# Nanobody mutations at a strand surface of a BsuPI domain protein

A glutamate on a β-strand of the target lies at the center of the site, where a loop of the starting nanobody gathers around it with hydrogen bonds. The target is the intracellular proteinase inhibitor BsuPI domain-containing protein from Bacillus coahuilensis, possibly just one domain of it. All structures and outcomes here come from calculation on predicted complexes, and none from an assay.

Target sequence: MLKKFMYMVSLCLIVLSGCGTTEDSTIEGENGNGHSGIVAGEVESMLEETGDLTYVYTVKNQTEDEIPLSFTSSQRYDFELTNETGEVVYLHSSVTSYLQQLGEETIGQGEMLEYPIDITQVGLESGDYTLKAWMTPTDGPMYDSTIDISVE

Starting nanobody: QVQLVESGGGLVQAGGSLRLSCAVSGRSLSTNAAGWFRQAPGKEREFVATIMGLTGSTLYADSVKGRFTISRDTAKNMVFLQMNSLKIEDTALYYCAVPELIGVSRRRSASAYDYWGQGTQVTVSS

Computed backbone of the complex, before any changes:
């Protein structure tokens, strides 16, 4: 729950108003002003297009700590496509086989994970969709990211 | 069959430069991360630099930031380490390495890498 940990940080009451980038709500641009944790890094997840109907899902640890993650299978991430009426029309995990093997991943400080997404063979009808990706640790989905896409 | 072959090591005076190369077969550097590690006599193998396959994002050990540059040529499936402003402390056997899987975490850890080359020696003299 992003709110939960942000509440702990926002207890800083500290005016996080940086002198830097004030007009945009992007978090990636650290303002670098104020108390040592005021603009503390956070885990940043992103979806970026790498080609026609191909994407990369990235999870970057911008916090001051390592992030240990536990997994109950070889699965590390999942993604889904939702159509304009809100119906999930594709879920990657429903068509993928995974090893039933406990695993752990630790995202070191400043490190990044990246996962490929290729929907060229999904057979999507023309239209607009929402692509959502997330990591699948044991405690539940984390670090989701969403972009809107159009299929012609 | 994954195979990694380093080259470009040698003897160089402090302040000098070298460029290491690593030819990779059996894994594509357009999708797999690649890293450089080094090991001095009597010391543990230490992280030097890594480059991610999908994004090309780089990460460096603090001891080499600003002096070393990792890069790649995905068409030739090669990874490089440009080493400038070399110091005596940079003397080591340099290894390239790649992980088995694409979504590797803990890229600074040697345990995240499954395949290793035989290494190329870099010796920096005063």
């Amino acid at each position: 729950m992003l709110k939960k940990f942000m509440y702990m940080v926002s207890l800083c009451l500290i005016v996080l108003s940086g002198c830097g980038t004030t007009e945009d709500s992007t978090i990636e641009g650290e303002n670098g002003n104020g108390h040592s944790g005021i603009v503390a890094g956070e885990v940043e997840s992103m979806l970026e297009e790498t080609g026609d109907l191909t994407y990369v899902y990235t999870v970057k640890n911008q916090t001051e700590d390592e992030i240990p993650l536990s997994f109950t299978s070889s699965q590390r991430y999942d993604f889904e496509l939702t159509n304009e009426t809100g119906e999930v029309v594709y879920l990657h995990s429903s068509v993928t086989s995974y090893l039933q093997q406990l695993g752990e991943e630790t995202i070191g400080q400043g490190e990044m994970l990246e996962y490929p997404i290729d929907i060229t063979q999904v057979g999507l009808e023309s239209g607009d969709y929402t692509l959502k990706a997330w990591m699948t640790p044991t405690d539940g989905p984390m670090y989701d990211s969403t972009i809107d896409i159009s299929v012609e | 069959q994954v195979q990694l072959v380093e080259s470009g090591g040698g003897l160089v005076q402090a302040g000098g430069s070298l460029r290491l190369s690593c030819a990779v077969s059996g894994r594509s550097l357009s999708t797999n991360a690649a890293g450089w590690f080094r090991q001095a006599p009597g010391k543990e193998r230490e992280f030097v630099a890594t480059i991610m396959g999908l994004t090309g994002s780089t990460l460096y050990a603090d001891s080499v930031k600003g002096r070393f540059t990792i890069s790649r040529d995905t068409a030739k499936n090669m990874v490089f380490l440009q080493m400038n402003s070399l110091k005596i402390e940079d003397t080591a056997l340099y290894y390239c390495a790649v992980p088995e899987l694409i979504g590797v975490s803990r890229r600074r850890s040697a345990s995240a890498y499954d395949y290793w080359g035989q290494g190329t020696q870099v010796t920096v003299s005063s």

Residues are numbered sequentially along each chain, not by an antibody scheme. The central glutamate is target E114, which meets binder M52, G53, L54 and T55 in CDR2. In CDR3, binder S105 rests against target L113, and binder R108 forms a salt bridge with target E111. Each design mutates the baseline, the best design so far, and is compared with it.

## S to P at position 105 and R to P at position 108

This pair of CDR3 mutations gives a poorer predicted binder. In the baseline, binder S105 touches target L113, while binder R108 hydrogen-bonds to the backbone of target Q109 and engages target E111 through both backbone and charge. The mutant cannot be placed reliably on the target. Proline lacks a charge and a backbone NH, which may explain the loss, but the two effects are not separated.

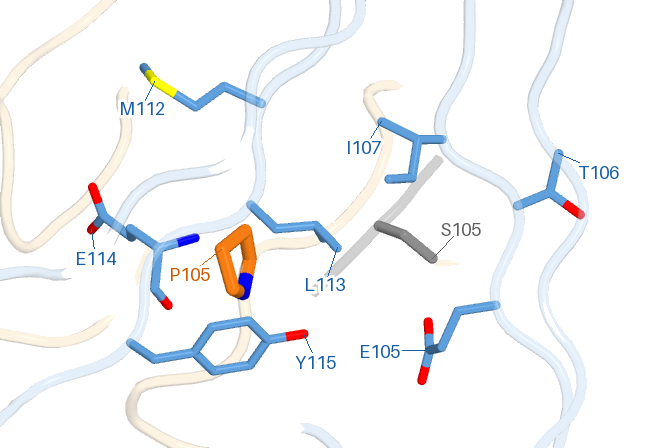
S to P at position 105, overlaid on the baseline pose near target L113, with the old side chain gray, the new one orange and target residues blue. Throughout, dashed lines are the polar contacts of just the one model drawn; the text goes by what most predictions agree on, which may be fewer bonds.

## T to L at position 55

Leucine here is predicted to bind more weakly. Binder T55 lies against target V56 and hydrogen-bonds to target E114 through both its backbone and its hydroxyl. With leucine, the complex has no dependable geometry, plausibly because a larger, nonpolar side chain cannot serve the carboxylate.

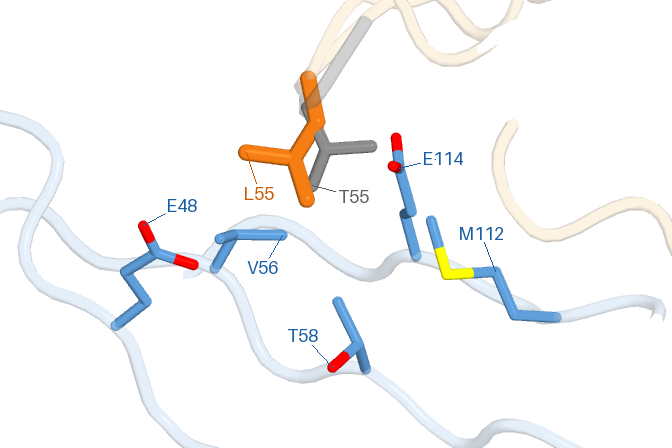
T to L at position 55, with target V56, M112 and E114.

## R to P at position 108 and S to D at position 111

The calculation disfavors this combination. Binder S111 has no lasting target contact, whereas R108 engages target Q109 and E111, and no trustworthy pose emerges once both are replaced. Losing a cation and adding an anion may suit this acidic site poorly, though neither mutation is tested alone.

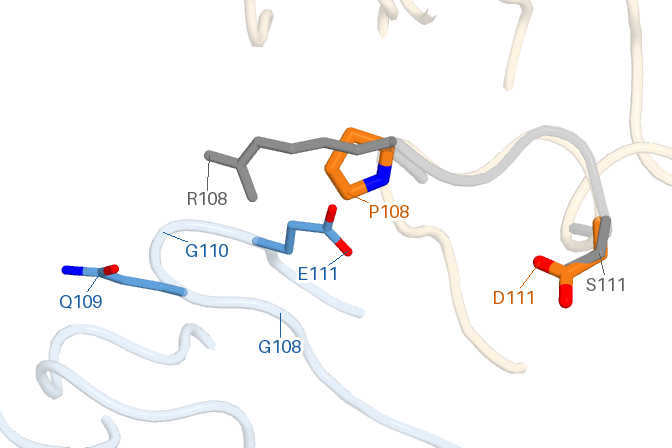
R to P at position 108 and S to D at position 111, overlaid on the baseline pose near target Q109 and E111.

## G to F at position 103

Phenylalanine at this CDR3 position is expected to make a weaker binder. The original glycine only grazes target E114 and Y115, and the mutant's placement is uncertain. The loop may need glycine's flexibility, or may have no room for a side chain.

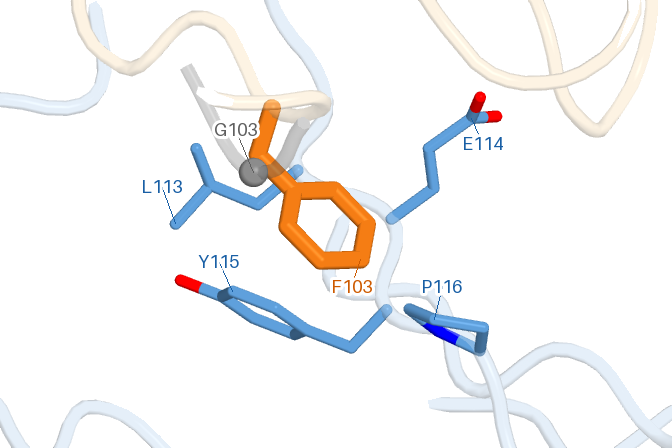
G to F at position 103, overlaid on the baseline pose beside target E114 and Y115.

## T to R at position 55 and G to A at position 103

Together these mutations are predicted to diminish binding. Arginine could in principle pair with target E114, but no reliable complex replaces the one in which binder T55 bonds to it and G103 passes close by. Either mutation could be responsible. As with leucine at 55 and phenylalanine at 103, a small residue has been enlarged.

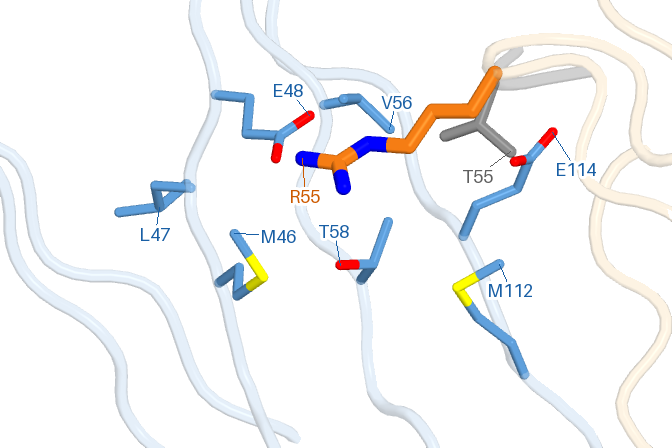
T to R at position 55, overlaid on the baseline pose near target E48, V56 and E114.

## L to Y at position 59

This CDR2 mutation yields a poorer predicted binder. Binder L59 leans against target E111, and with tyrosine the binding mode is unresolved. A broad ring may fit this spot less well than a compact aliphatic side chain.

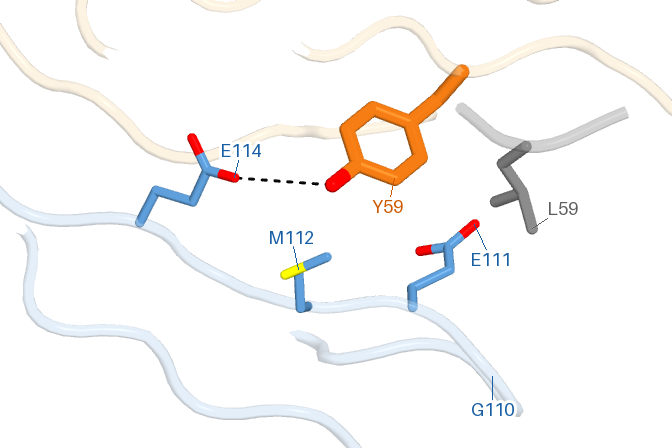
L to Y at position 59, with target G110, E111 and M112.

## L to V at position 54 and R to G at position 107

The double mutant is predicted to bind more weakly. Binder L54 nestles among target V56, E114, Y115 and P116, while binder R107 only brushes target E111. The mutant has no well-defined pose. Valine may be too short to fill leucine's place, although the glycine could also contribute by loosening CDR3.

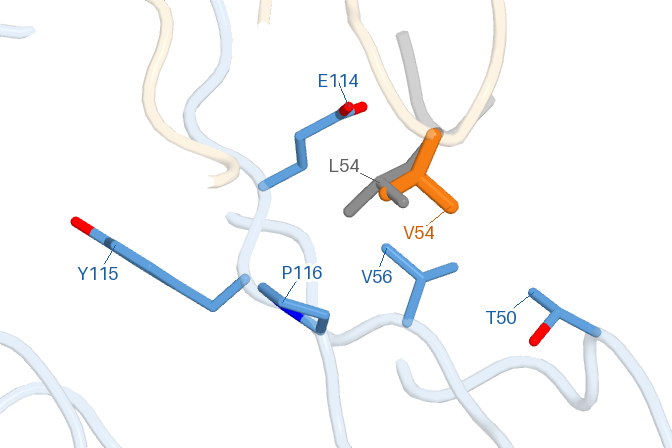
L to V at position 54, with target V56, E114, Y115 and P116.

## L to N at position 54

Asparagine is disfavored by the calculation. Leucine's contacts with target V56, E114, Y115 and P116 give way to an uncertain complex. This single mutation shows that position 54 matters in itself, probably because the largely nonpolar patch suits leucine better than a polar amide.

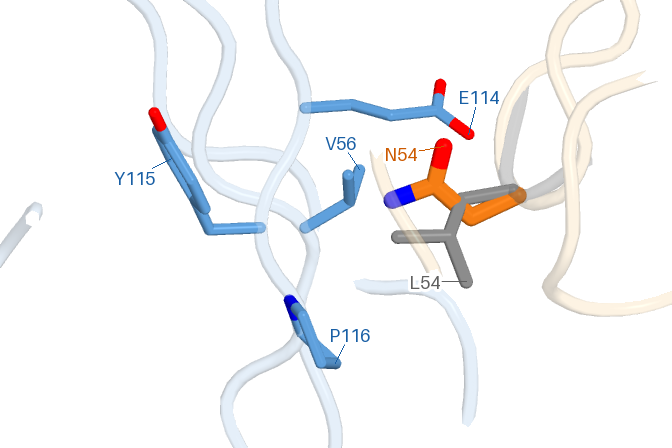
N replacing L at position 54, overlaid on the baseline pose among target V56, Y115 and P116.

## S to R at position 105 and R to S at position 107

Exchanging these residues is expected to weaken binding. In the baseline, binder S105 meets target L113 and binder R107 skims target E111; after the exchange, the nanobody cannot be positioned with confidence. Net charge is unchanged, so local size or charge placement may be the cause.

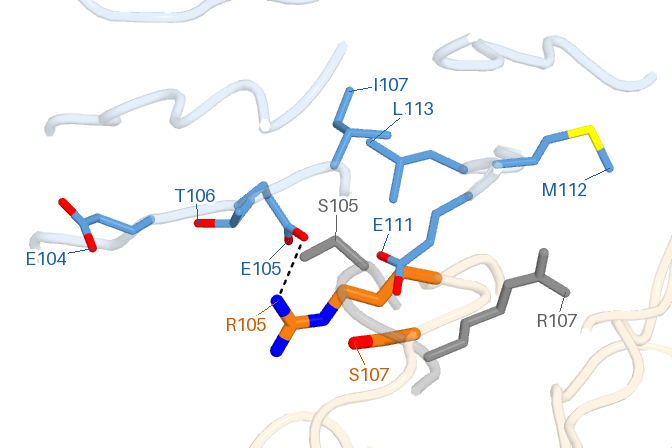
S to R at position 105 and R to S at position 107, with target E105, E111 and L113.

## I to L at position 102

Even this conservative mutation gives a poorer predicted binder. Binder I102 has only a glancing contact with target P116, yet the leucine design lacks a reliable pose. The contacts do not explain the result.

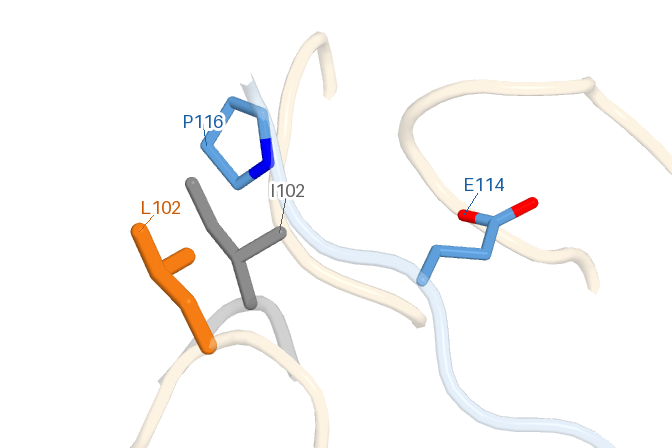
I to L at position 102, with target E114 and P116.

## M to Y at position 52

Tyrosine is predicted to boost binding greatly. Like the methionine, binder Y52 lies against target M112 and E114, but it adds a hydrogen bond to the backbone of M112. A ring that preserves the packing while delivering a hydroxyl to the strand is a plausible reason for the gain.

CDR3 also adjusts: binder S105 leaves target L113, touches target T106 and forms a backbone hydrogen bond to target E105. This design becomes the baseline.

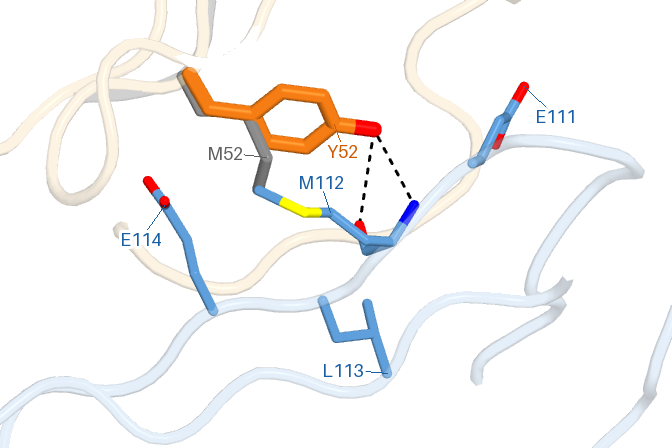
M to Y at position 52, with target M112 and E114.

## Y to R at position 52 and L to N at position 101

This design is a far poorer predicted binder. Binder L101 has no persistent target contact, while Y52 holds target M112 and E114, and the mutant has no credible docking arrangement. Loss of the tyrosine is the likelier cause, but an effect of position 101 on CDR3 is not excluded.

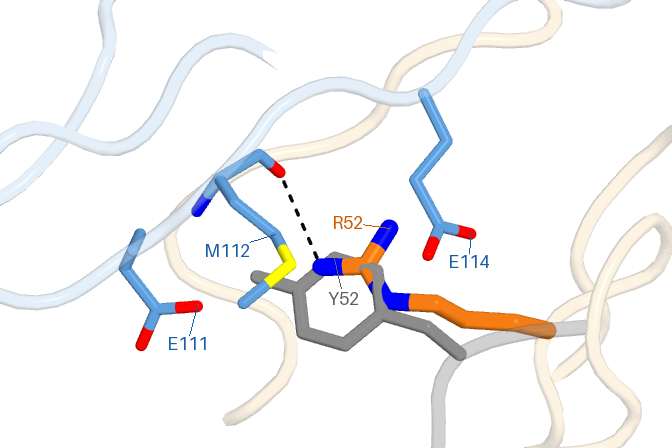
Y to R at position 52, with target E111, M112 and E114.

## A to Y at position 112

The calculation strongly disfavors this CDR3 mutation. Neither the alanine nor the tyrosine makes stable contact with the target. Elsewhere, however, binder R106 loses its backbone pairing with target T106, and binder R108 loses its backbone hydrogen bond to target E111. The bulky ring probably acts indirectly, by reshaping the loop.

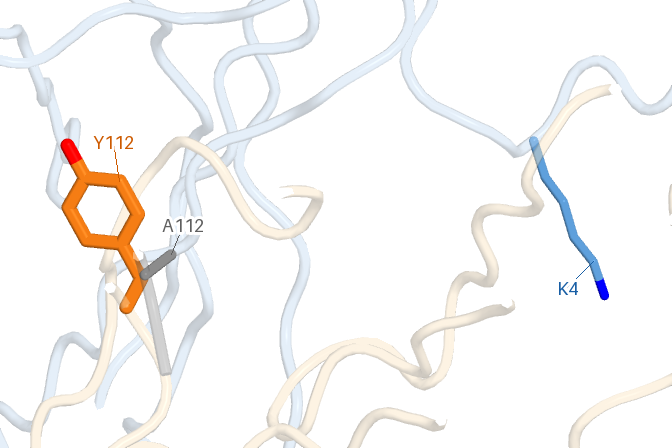
A to Y at binder position 112, with target K4.

## R to Y at position 106

Tyrosine here is predicted to bind more weakly. Binder R106 hydrogen-bonds to target T106 through both backbone and side chain. Y106 still touches T106, keeps a backbone bond to target E111, and gains packing and a hydrogen bond with target E66. The bonds to T106 disappear, however, as does the packing of binder S105 against target E105. The new contact apparently does not make up for these losses.

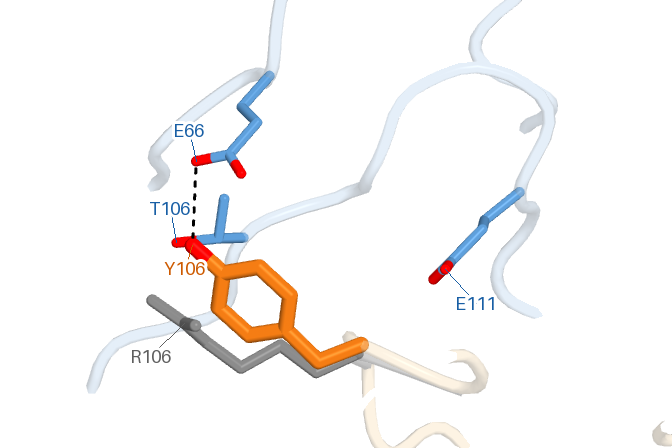
R to Y at position 106, with target E66, T106 and E111.

## I to Y at position 102 and R to E at position 107

This pair is expected to make a stronger binder. Where isoleucine only skirts target E114 and P116, binder Y102 settles against target Y115 and P116. Neighboring binder G103 gains a backbone-to-backbone hydrogen bond with target E114. Binder E107 keeps arginine's backbone bond to target E111 but brings a like charge close to it, and binder S105 loses its backbone bond to target E105.

The ring may offer a surface that neither isoleucine nor leucine supplies, but the gain cannot be assigned to one mutation. Both are carried into the new baseline.

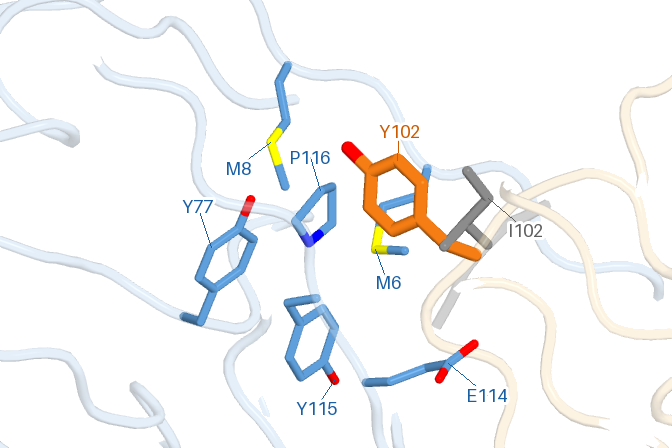
I to Y at position 102, with target E114, Y115 and P116.

## L to N at position 59

Asparagine is predicted to diminish binding sharply. It trades leucine's contact with target E111 for a hydrogen bond to the backbone of target G110, and the pose shifts. Binder E107 now presses against target E111, binder G103 loses its bond to target E114, and binder S105 loses packing with target E105 and a bond to the backbone of target T106. Taken with the tyrosine result, this suggests that leucine's shape and nonpolar character help seat the nanobody.

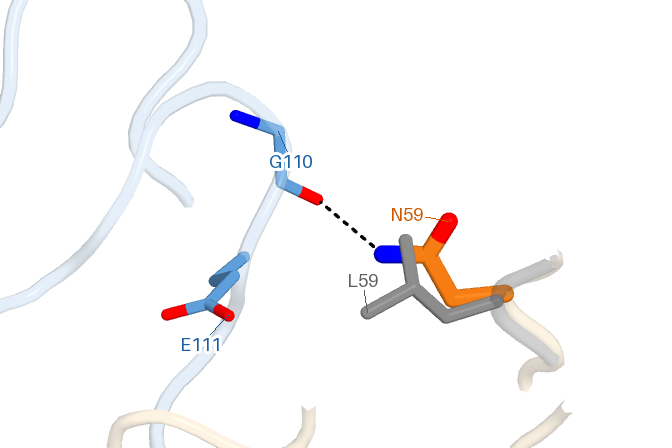
L to N at position 59, with target G110 and E111.

## Y to N at position 52

This mutation is expected to make a much weaker binder. The contacts of binder Y52 with target M112 and E114 are replaced by no dependable pose. Asparagine can form hydrogen bonds, but probably lacks the reach and packing surface that tyrosine combines with that ability.

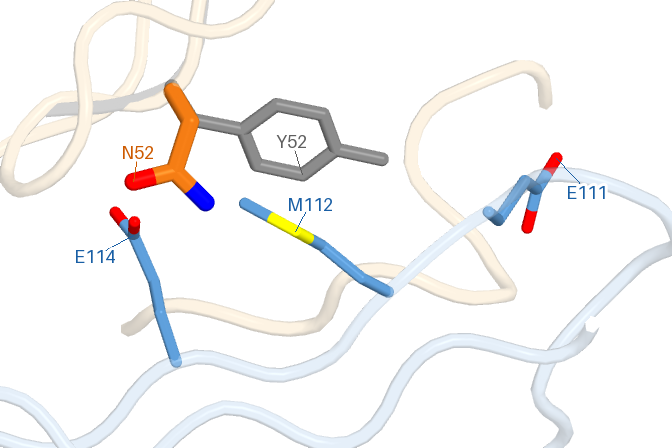
Y to N at position 52, overlaid on the baseline pose near target M112 and E114.

## L to F at position 54 and R to S at position 108

The calculation disfavors this pair. Binder F54 retains contact with target V56, E114 and P116 but not Y115. Binder S108 hydrogen-bonds to target E111, without arginine's salt bridge or its bond to the backbone of target Q109. The pose moves, separating binder T55 from target V56 and binder Y102 from target Y115. Ring bulk, lost charge or both may be responsible.

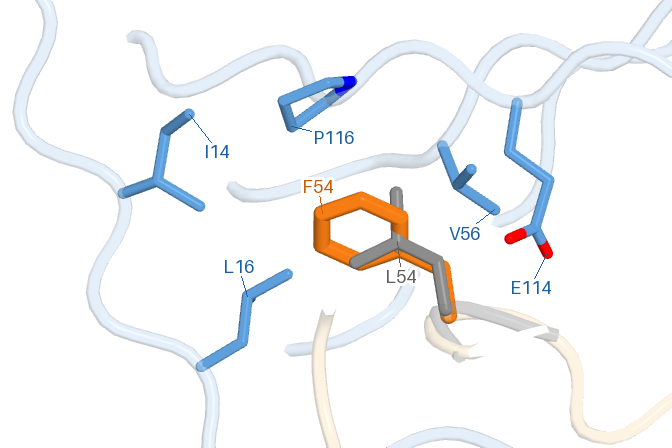
L to F at position 54, with the baseline binder overlaid on the new pose near target V56, E114 and P116.

## The resulting design

The best design carries M to Y at position 52, I to Y at position 102 and R to E at position 107. It is a far better predicted binder than the starting nanobody, and its interface is modelled with confidence.

Final nanobody: QVQLVESGGGLVQAGGSLRLSCAVSGRSLSTNAAGWFRQAPGKEREFVATIYGLTGSTLYADSVKGRFTISRDTAKNMVFLQMNSLKIEDTALYYCAVPELYGVSRERSASAYDYWGQGTQVTVSS

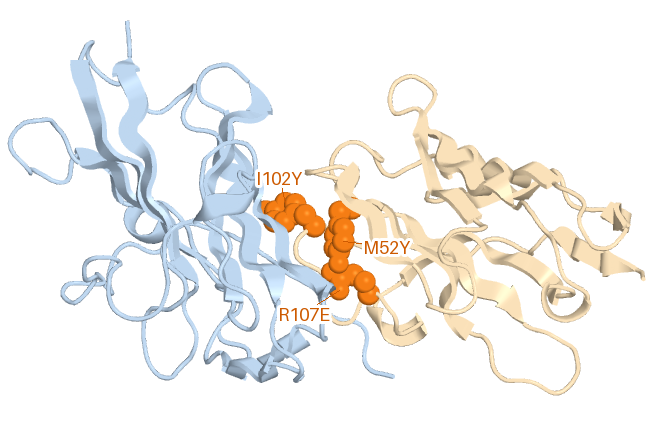
The final complex, with the target pale blue, the binder pale orange and side chains that differ from the start as orange spheres.

## What the target wants from a binder

The predictions favor a binder that surrounds target E114 with hydrogen bonds and packs against the strand residues on either side. In CDR2, they favor tyrosine at 52 to reach the backbone of target M112, leucine at 54 for the patch of target V56, Y115 and P116, threonine's small hydroxyl-bearing side chain at 55, and leucine at 59 beside target E111.

In CDR3, they favor glycine at 103 and arginine at 106, whose backbones pair with target E114 and T106, respectively. Binder S105 and R108 are worth keeping for their contacts with target E105 and E111, although they are only ever mutated in combinations. Tyrosine at 102, against target Y115 and P116, is favored together with glutamate at 107, whose own value is unknown.

The calculations argue against asparagine at 52, 54 or 59, larger side chains at 55, and the aromatic rings tried at 59, 103, 106 and 112. Designs with proline in the contacting part of CDR3 also fare poorly. Above all, a new hydrogen bond is not predicted to help when it comes at the cost of the contacts that hold both loops against the strands.